Designing a nanobody against an Alteromonadaceae DUF3630 domain-containing protein

Target, the DUF3630 domain-containing protein: MQQLTAEALKQQASRQDELILLAFPLPDTPARANQFANRLGVVLDAVPQPPEWGADRMQVIYSAGELRFLLCIEWLCDAMWLEPAGGAASNTDTLWQHISSK

Starting nanobody, numbered sequentially along the chain: DVQLVESGGGLVQAGGSLGLSCAASGTLFPIRREGWYRQAPGKQREMVATSTIRGRPDYADSAKGRFTISRDNAKNTVYLQMNSLKPEDTAVYYCNYLDPDRYGNINDYWGQGTQVTVSS

Computed backbone of the complex, before any changes:
């Protein structure tokens, strides 16, 4: 998997509704999914929690100061996205501004 | 609850065309997979076409080049355009939504079906 950069993230990210869609190919192994999640944390200056796995889904919570957000990968629906993880300071606009500042 | 209603079925002569639509009532999560399936009498239900938010449809071999799936997210509607219809396309056509919830479960919604009959 190519190394994720801030430039690549900004090129592949787009807003739809309350989500930020990521157009990257989905990782094809759990190890590659974990590697992507760790690299995303570096790019966004955000600290990941351990991944949570469902049947066809991975979720990772990140914290960057007061901003909290999720990375979600859903293989059955062929999707990868970011969304705010609750809290009054965490919304799609704030998350988008954080991504854009990198 | 989500309800799916198919429409557009009917009788058509071989070589003709028919457009199906499936409207969802209720709130759907934007991250979902839509599909069209069909079942002829005495046969198992089979996939015809599926699509996701990335817009990369997958088709059964029997449908490739003849059928086109599309979606209108604003209307929560998915479509199946069927061209060059053959008698073997005769079946009840069902729409299907696979909708992950926030807990990691997959919710599987089906419509009641719409009859497509292709005469010789």
């Amino acid at each position: 998997m190519q190394q994720l950069t801030a430039e690549a993230l900004k090129q592949q990210a787009s807003r739809q509704d309350e989500l930020i869609l990521l157009a990257f190919p989905l990782p094809d192994t759990p190890a590659r999914a974990n590697q992507f999640a760790n690299r995303l944390g570096v790019v966004l200056d955000a600290v990941p929690q351990p991944p949570e796995w469902g049947a066809d889904r991975m979720q990772v919570i990140y914290s960057a100061g007061e901003l909290r957000f999720l990375l979600c990968i859903e293989w059955l629906c062929d999707a990868m996205w970011l969304e705010p993880a609750g809290g009054a300071a965490s919304n799609t606009d704030t998350l988008w501004q954080h991504i854009s500042s990198k | 609850d989500v309800q799916l209603v198919e429409s557009g079925g009917g009788l058509v002569q071989a070589g003709g065309s028919l457009g199906l639509s499936c409207a969802a009532s209720g709130t759907l999560f934007p991250i979902r997979r839509e599909g069209w399936y069909r079942q002829a009498p005495g046969k198992q239900r089979e996939m015809v076409a599926t699509s996701t938010i990335r817009g990369r449809p997958d088709y059964a071999d029997s449908a490739k080049g003849r059928f086109t799936i599309s979606r209108d997210n604003a209307k929560n509607t998915v479509y199946l355009q069927m061209n060059s219809l053959k008698p073997e396309d005769t079946a009840v056509y069902y729409c299907n939504y696979l909708d992950p919830d926030r807990y990691g479960n997959i919710n599987d919604y089906w419509g009641q079906g719409t009859q497509v009959t292709v005469s010789s």

All structures and outcomes here come from computation, and none has been measured in the lab.

1. What do R33Q in CDR1 and L98T in CDR3 do to the starting design, our first template? Result: The candidate ranks lower and cannot be placed reliably. In the template, binder Arg33 hydrogen-bonds to the backbone of the target's helical Leu76, which binder Leu98 also touches. Shortening both side chains may loosen that hold.

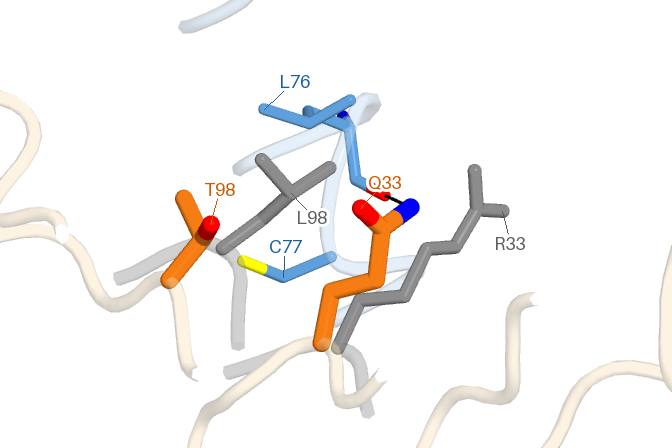
R33Q and L98T near target Leu76 and Cys77, with old side chains gray, new ones orange and target residues blue. Throughout, dashed lines are the polar contacts of just the one model drawn; the description keeps to bonds found in a majority of the models.

2. How do F29L in CDR1 and P100R in CDR3 fare? Result: They are predicted to weaken binding. Binder Phe29 lies against target Trp81, and binder Pro100 against target Glu74 and Cys77. Arginine could in principle pair with the glutamate, but no dependable structure emerges to show its contacts.

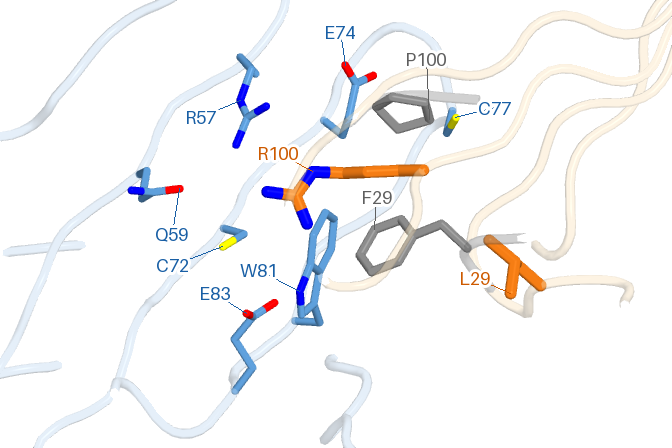
P100R and F29L near target Glu74, Cys77 and Trp81.

3. What about I53G in CDR2 with I106R in CDR3? Result: The candidate ranks about level, so the template stays. Glycine gives up binder Ile53's contact with target Leu21. Where binder Ile106 only grazes the target, arginine rests against target Leu76 and forms salt bridges with Asp56 and Glu74. Gain and loss may cancel.

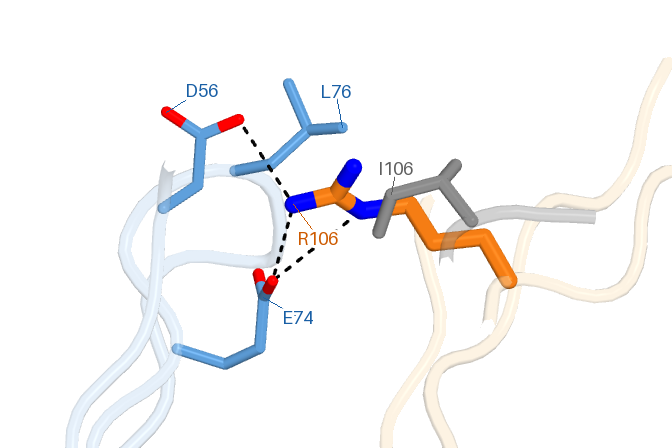
I106R near target Asp56, Glu74 and Leu76.

4. What happens with I53F and Y103G? Result: This candidate ranks higher and becomes the template. Binder Phe53 keeps isoleucine's contact with target Leu21, reaches Ala79 and forms a backbone-to-backbone hydrogen bond with Cys77. Nearby, binder Arg56 gains a salt bridge with target Asp78. The larger ring plausibly suits these nonpolar strand residues. CDR3 position 103 makes no lasting contact before or after, though its contribution cannot be separated out.

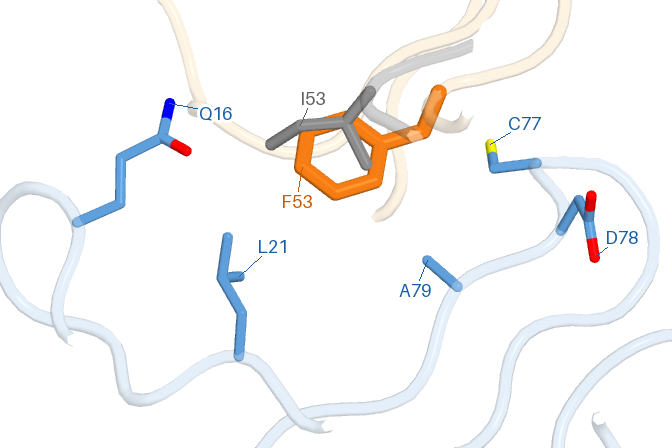
I53F near target Leu21, Cys77 and Ala79.

5. How does the new template respond to F29S and N105R? Result: The pair underperforms in silico, leaving the binding mode uncertain. Serine removes a ring that touches target Leu19 and Trp81, while binder Asn105 in CDR3 has no stable contact to lose. The cause is unresolved.

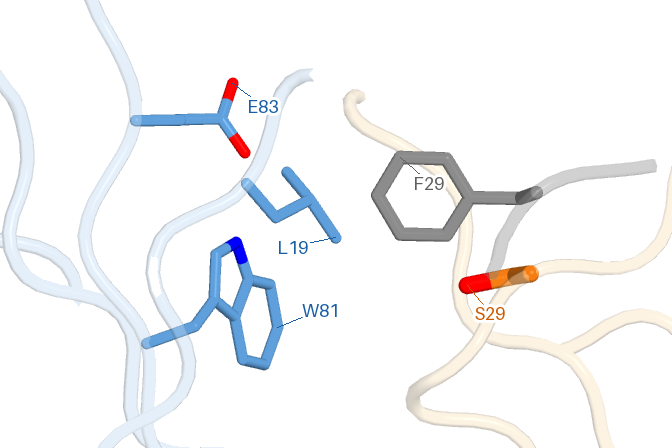
F29S near target Leu19 and Trp81.

6. What follows from R33N and T52H? Result: The model finds binding far less likely and settles on no pose. Binder Arg33 engages target Leu76 and Cys77, and Thr52 in CDR2 meets target Asp78. Asparagine may be too short for arginine's hydrogen bond, and histidine may crowd the neighboring loop.

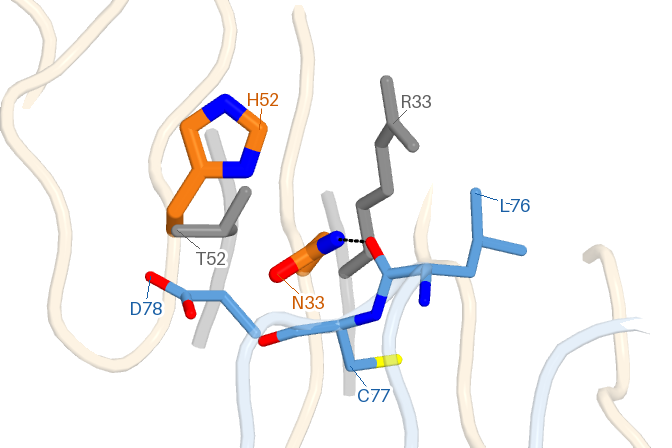
R33N and T52H near target Leu76, Cys77 and Asp78.

7. What if P30A and P100S replace prolines in CDR1 and CDR3? Result: The candidate ranks far lower, without a trustworthy pose. Binder Pro30 touches target Leu19, and binder Pro100 touches target Glu74 and Trp81. The replacements may cost nonpolar contact or alter loop shape.

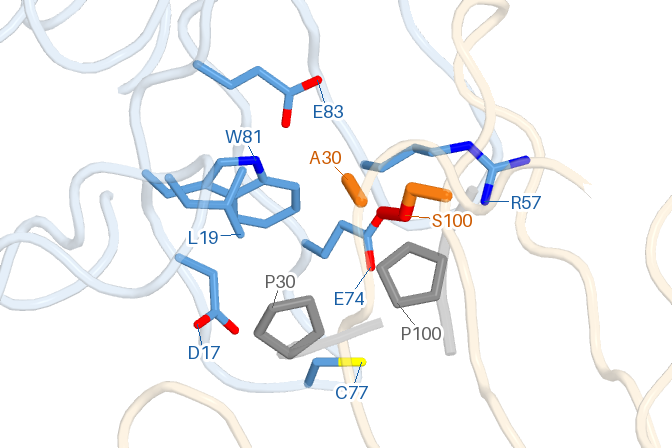
P100S and P30A near target Leu19, Glu74 and Trp81.

8. How do I31T and R102K compare? Result: Predicted binding weakens, and the new contacts are unknown. Ile31 in CDR1 covers target Leu19, Ala79 and Trp81, a hydrophobic patch that threonine may suit less well. Arg102 in CDR3 forms a salt bridge with target Glu83 and a hydrogen bond to the Pro84 backbone. Lysine keeps the charge but perhaps not the geometry.

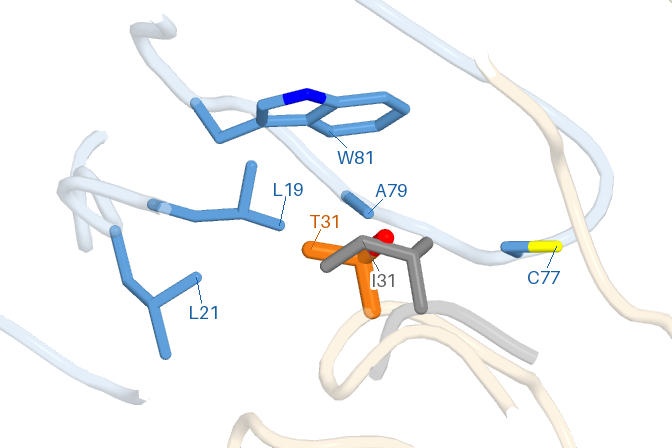
I31T near target Leu19, Ala79 and Trp81.

9. What does F29S do alongside P30F? Result: The pair outperforms the template in silico and is carried forward. Binder Ser29 lets go of target Leu19 and Trp81, while position 30 trades target Leu19 for Gln16 and Leu21. Binder Arg54 gains a hydrogen bond to target Ala23's backbone and a salt bridge with Asp78, though binder Phe53 loses its backbone bond. The ring at 29 is dispensable here, perhaps because the new one compensates.

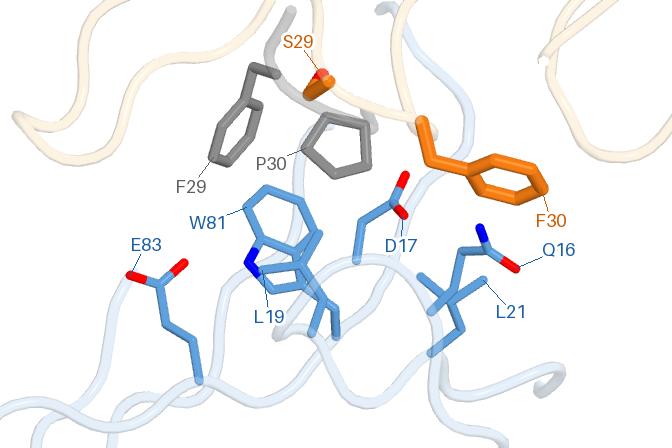
P30F and F29S near target Gln16, Leu19, Leu21 and Trp81.

10. Where do T52W and D101Y land? Result: They rank far lower, with no credible placement. Binder Thr52 sits against target Cys77, and the backbone of Asp101 in CDR3 hydrogen-bonds to target Arg57. A bulky aromatic may not fit at one or both sites.

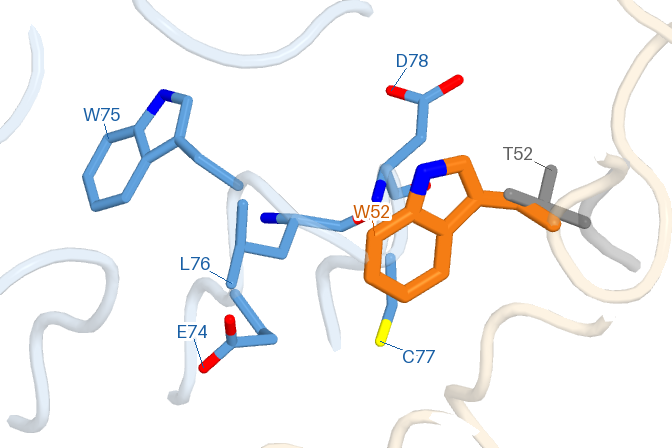
T52W, overlaid on the template's pose, near target Cys77 and Asp78.

11. What comes of R32F with D101N? Result: The candidate is much less likely to bind, by the model. Arg32 in CDR1 only brushes target Cys77, and binder Asp101 bonds to target Arg57 through backbone atoms that asparagine shares. With the new pose undetermined, these contacts do not explain the drop.

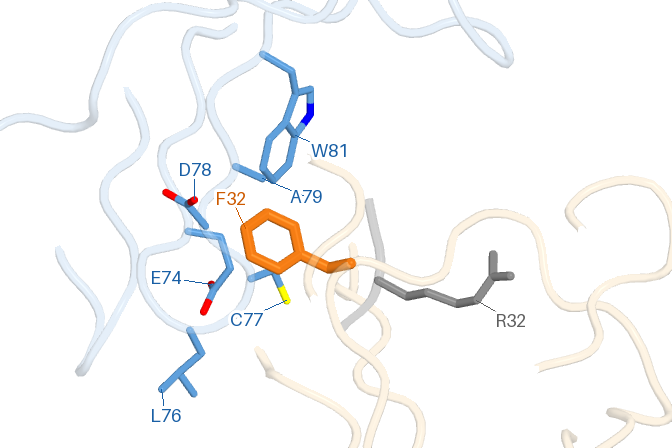
R32F, overlaid on the template's pose, near target Cys77, Ala79 and Trp81.

12. How about R54V and G104S? Result: They are predicted to weaken binding greatly, and no clear pose forms. Arg54 in CDR2 hydrogen-bonds to the target backbone at Leu22, Ala23, Phe24 and Asp78, and pairs with Asp78's charge. Valine's side chain can do neither, a likely cost. Gly104 in CDR3 merely skims target Arg57 and Gln59, though its flexibility could matter.

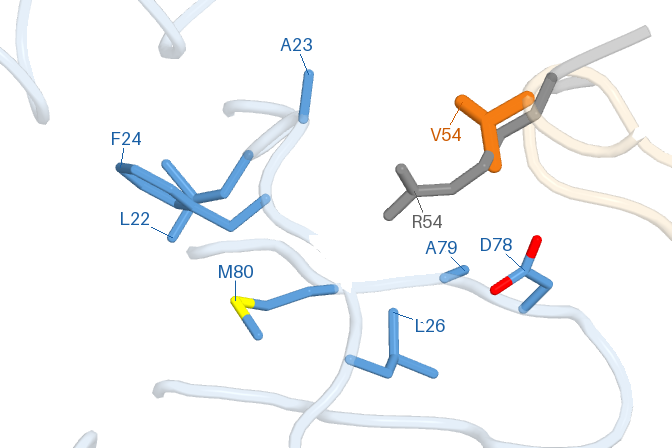
R54V near target Leu22, Ala23, Phe24 and Asp78.

13. What is the effect of R32T and N105S? Result: The candidate underperforms badly in silico and has no reliable pose. Binder Arg32 hardly reaches target Cys77, and binder Asn105 hydrogen-bonds to target Arg57 through its backbone, so lost side-chain contacts offer little explanation.

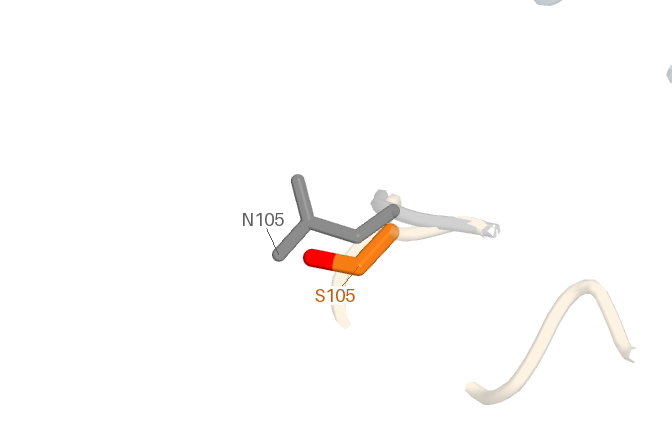
N105S, with no target residue near enough to draw.

14. How do R54Y and I106L perform? Result: They rank far lower, with the complex left uncertain. Binder Ile106 touches target Leu76, and leucine is a conservative replacement. Tyrosine is the likelier cause since, like valine, it lacks arginine's charge and array of hydrogen-bond donors.

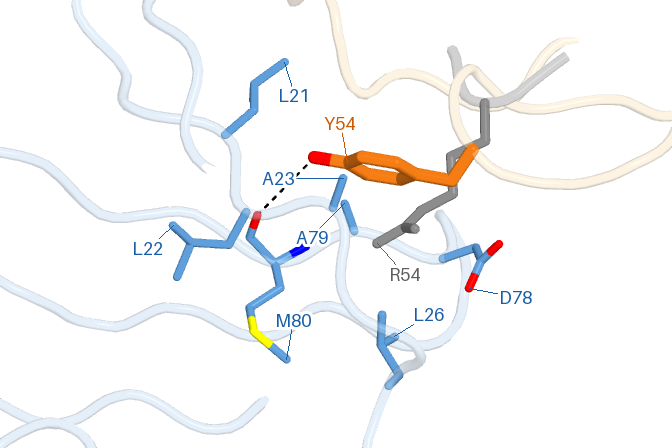
R54Y near target Leu22, Ala23 and Asp78.

15. What do L98A and P100V change? Result: Predicted binding falls sharply, and the model cannot position the nanobody with confidence. Binder Leu98 meets target Leu76, and binder Pro100 meets target Glu74 and Cys77. Both replacements are nonpolar, suggesting that size and shape also matter beside this helix.

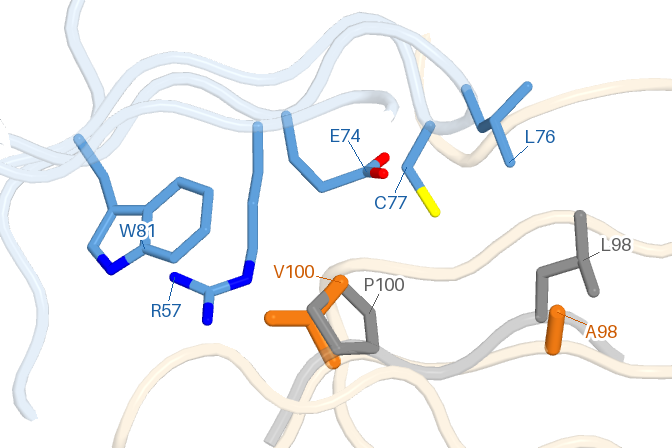
P100V and L98A near target Glu74, Leu76 and Cys77.

16. What if R33N is paired with D101R? Result: Binding becomes far less likely, by the model, and no firm pose appears. Binder Arg33's hydrogen bond to target Leu76 is again at risk, while position 101 turns positive near target Arg57. Either could contribute.

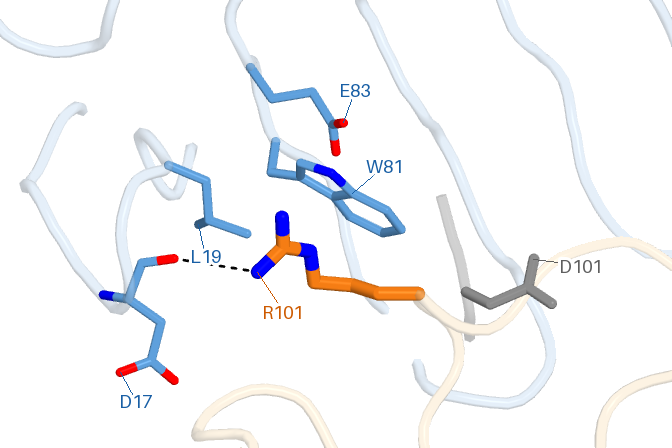
D101R near target Asp17, Leu19, Trp81 and Glu83.

17. How do I31S and G104Y fare together? Result: The candidate ranks far lower, with its contacts unresolved. Serine, like threonine earlier, puts a polar group where binder Ile31 covers target Leu19, Ala79 and Trp81. Tyrosine may also strain CDR3 near target Arg57 and Gln59.

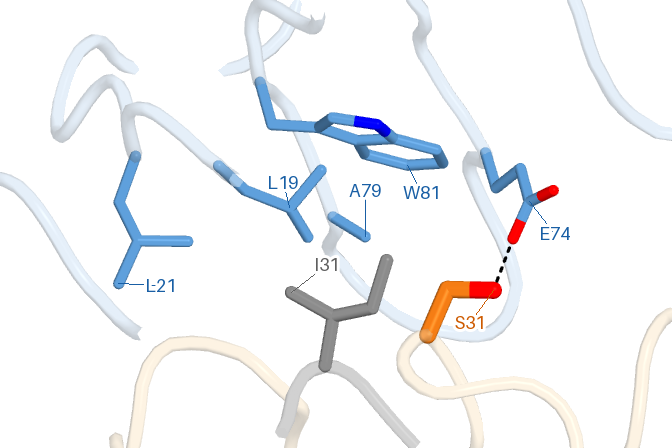
I31S near target Leu19, Ala79 and Trp81.

18. What does R32F do with P57T in CDR2? Result: The pair is predicted to strengthen binding and joins the template. The pose shifts, and where arginine only brushed target Cys77, binder Phe32 nestles among target Leu19, Leu21, Cys77, Ala79 and Trp81, displacing binder Ile31. An aromatic ring plausibly suits this hydrophobic patch. Binder position 57 holds no steady contact either way, yet R32F ranked far lower with D101N, so the accompanying substitution matters.

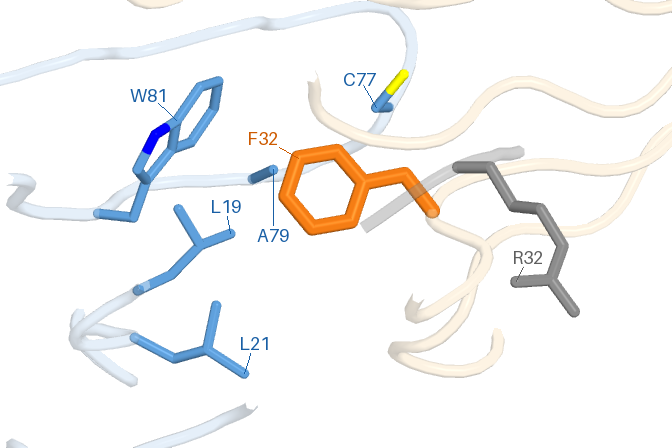
R32F near target Leu19, Leu21, Cys77, Ala79 and Trp81.

19. What happens with D99T and N105R in CDR3? Result: The candidate ranks higher and becomes the template. Neither new residue makes a persistent target contact. Binder Asp99 had none either, and Asn105 only skimmed target Arg57. Binder Arg56 even loses a hydrogen bond to target Trp75's backbone, so the contacts do not explain the gain.

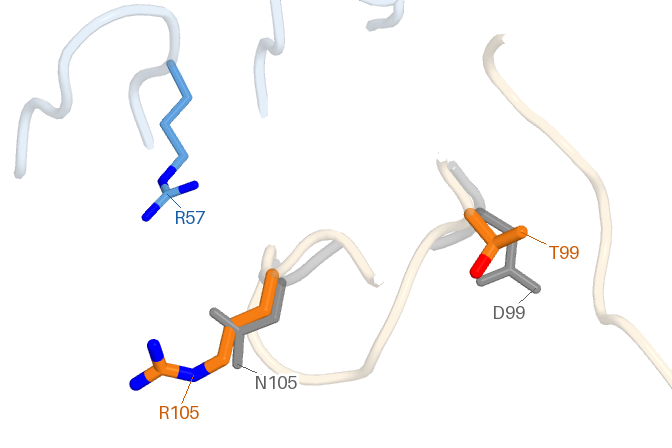
N105R and D99T near target Arg57.

Candidate 19 is the best design overall and ranks far higher than the start, with a confidently predicted interface. It carries F29S, P30F, R32F, I53F, P57T, D99T, Y103G and N105R.

Final nanobody: DVQLVESGGGLVQAGGSLGLSCAASGTLSFIFREGWYRQAPGKQREMVATSTFRGRTDYADSAKGRFTISRDNAKNTVYLQMNSLKPEDTAVYYCNYLTPDRGGRINDYWGQGTQVTVSS

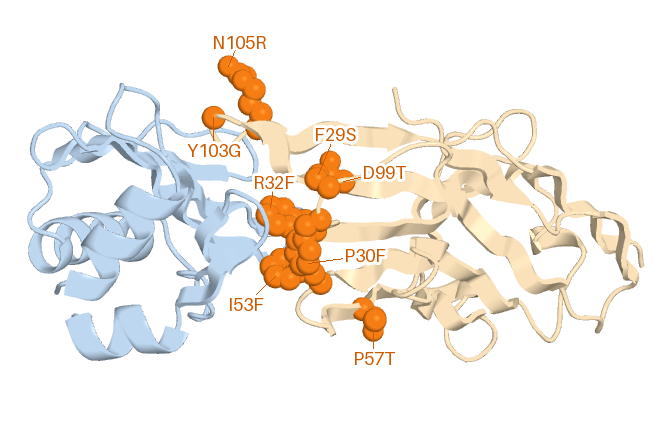
The final complex, with the target pale blue, the binder pale orange and side chains that differ from the start as orange spheres.

For this target, the predictions favor aromatic cover of the hydrophobic strand surface. Binder Phe32 occupies the patch around target Leu19, Leu21 and Trp81, flanked by binder Phe30 against target Gln16 and Leu21, and binder Phe53 against target Ala79.

They also favor arginines that reach the target's backbone: binder Arg33 to target Leu76, and binder Arg54 to target Ala23 and Phe24. A compact Thr52 and nonpolar Leu98, Pro100 and Ile106 complete the binder's packing, while its Gly103 and Gly104 offer backbone hydrogen bonds to target Glu83.

The predictions disfavor candidates that replace either arginine, add bulk at binder position 52, alter Leu98, Pro100, Asp101 or Gly104, or make position 31 polar while it covers the hydrophobic patch. Because every substitution comes paired with another, these preferences for single positions remain inferences.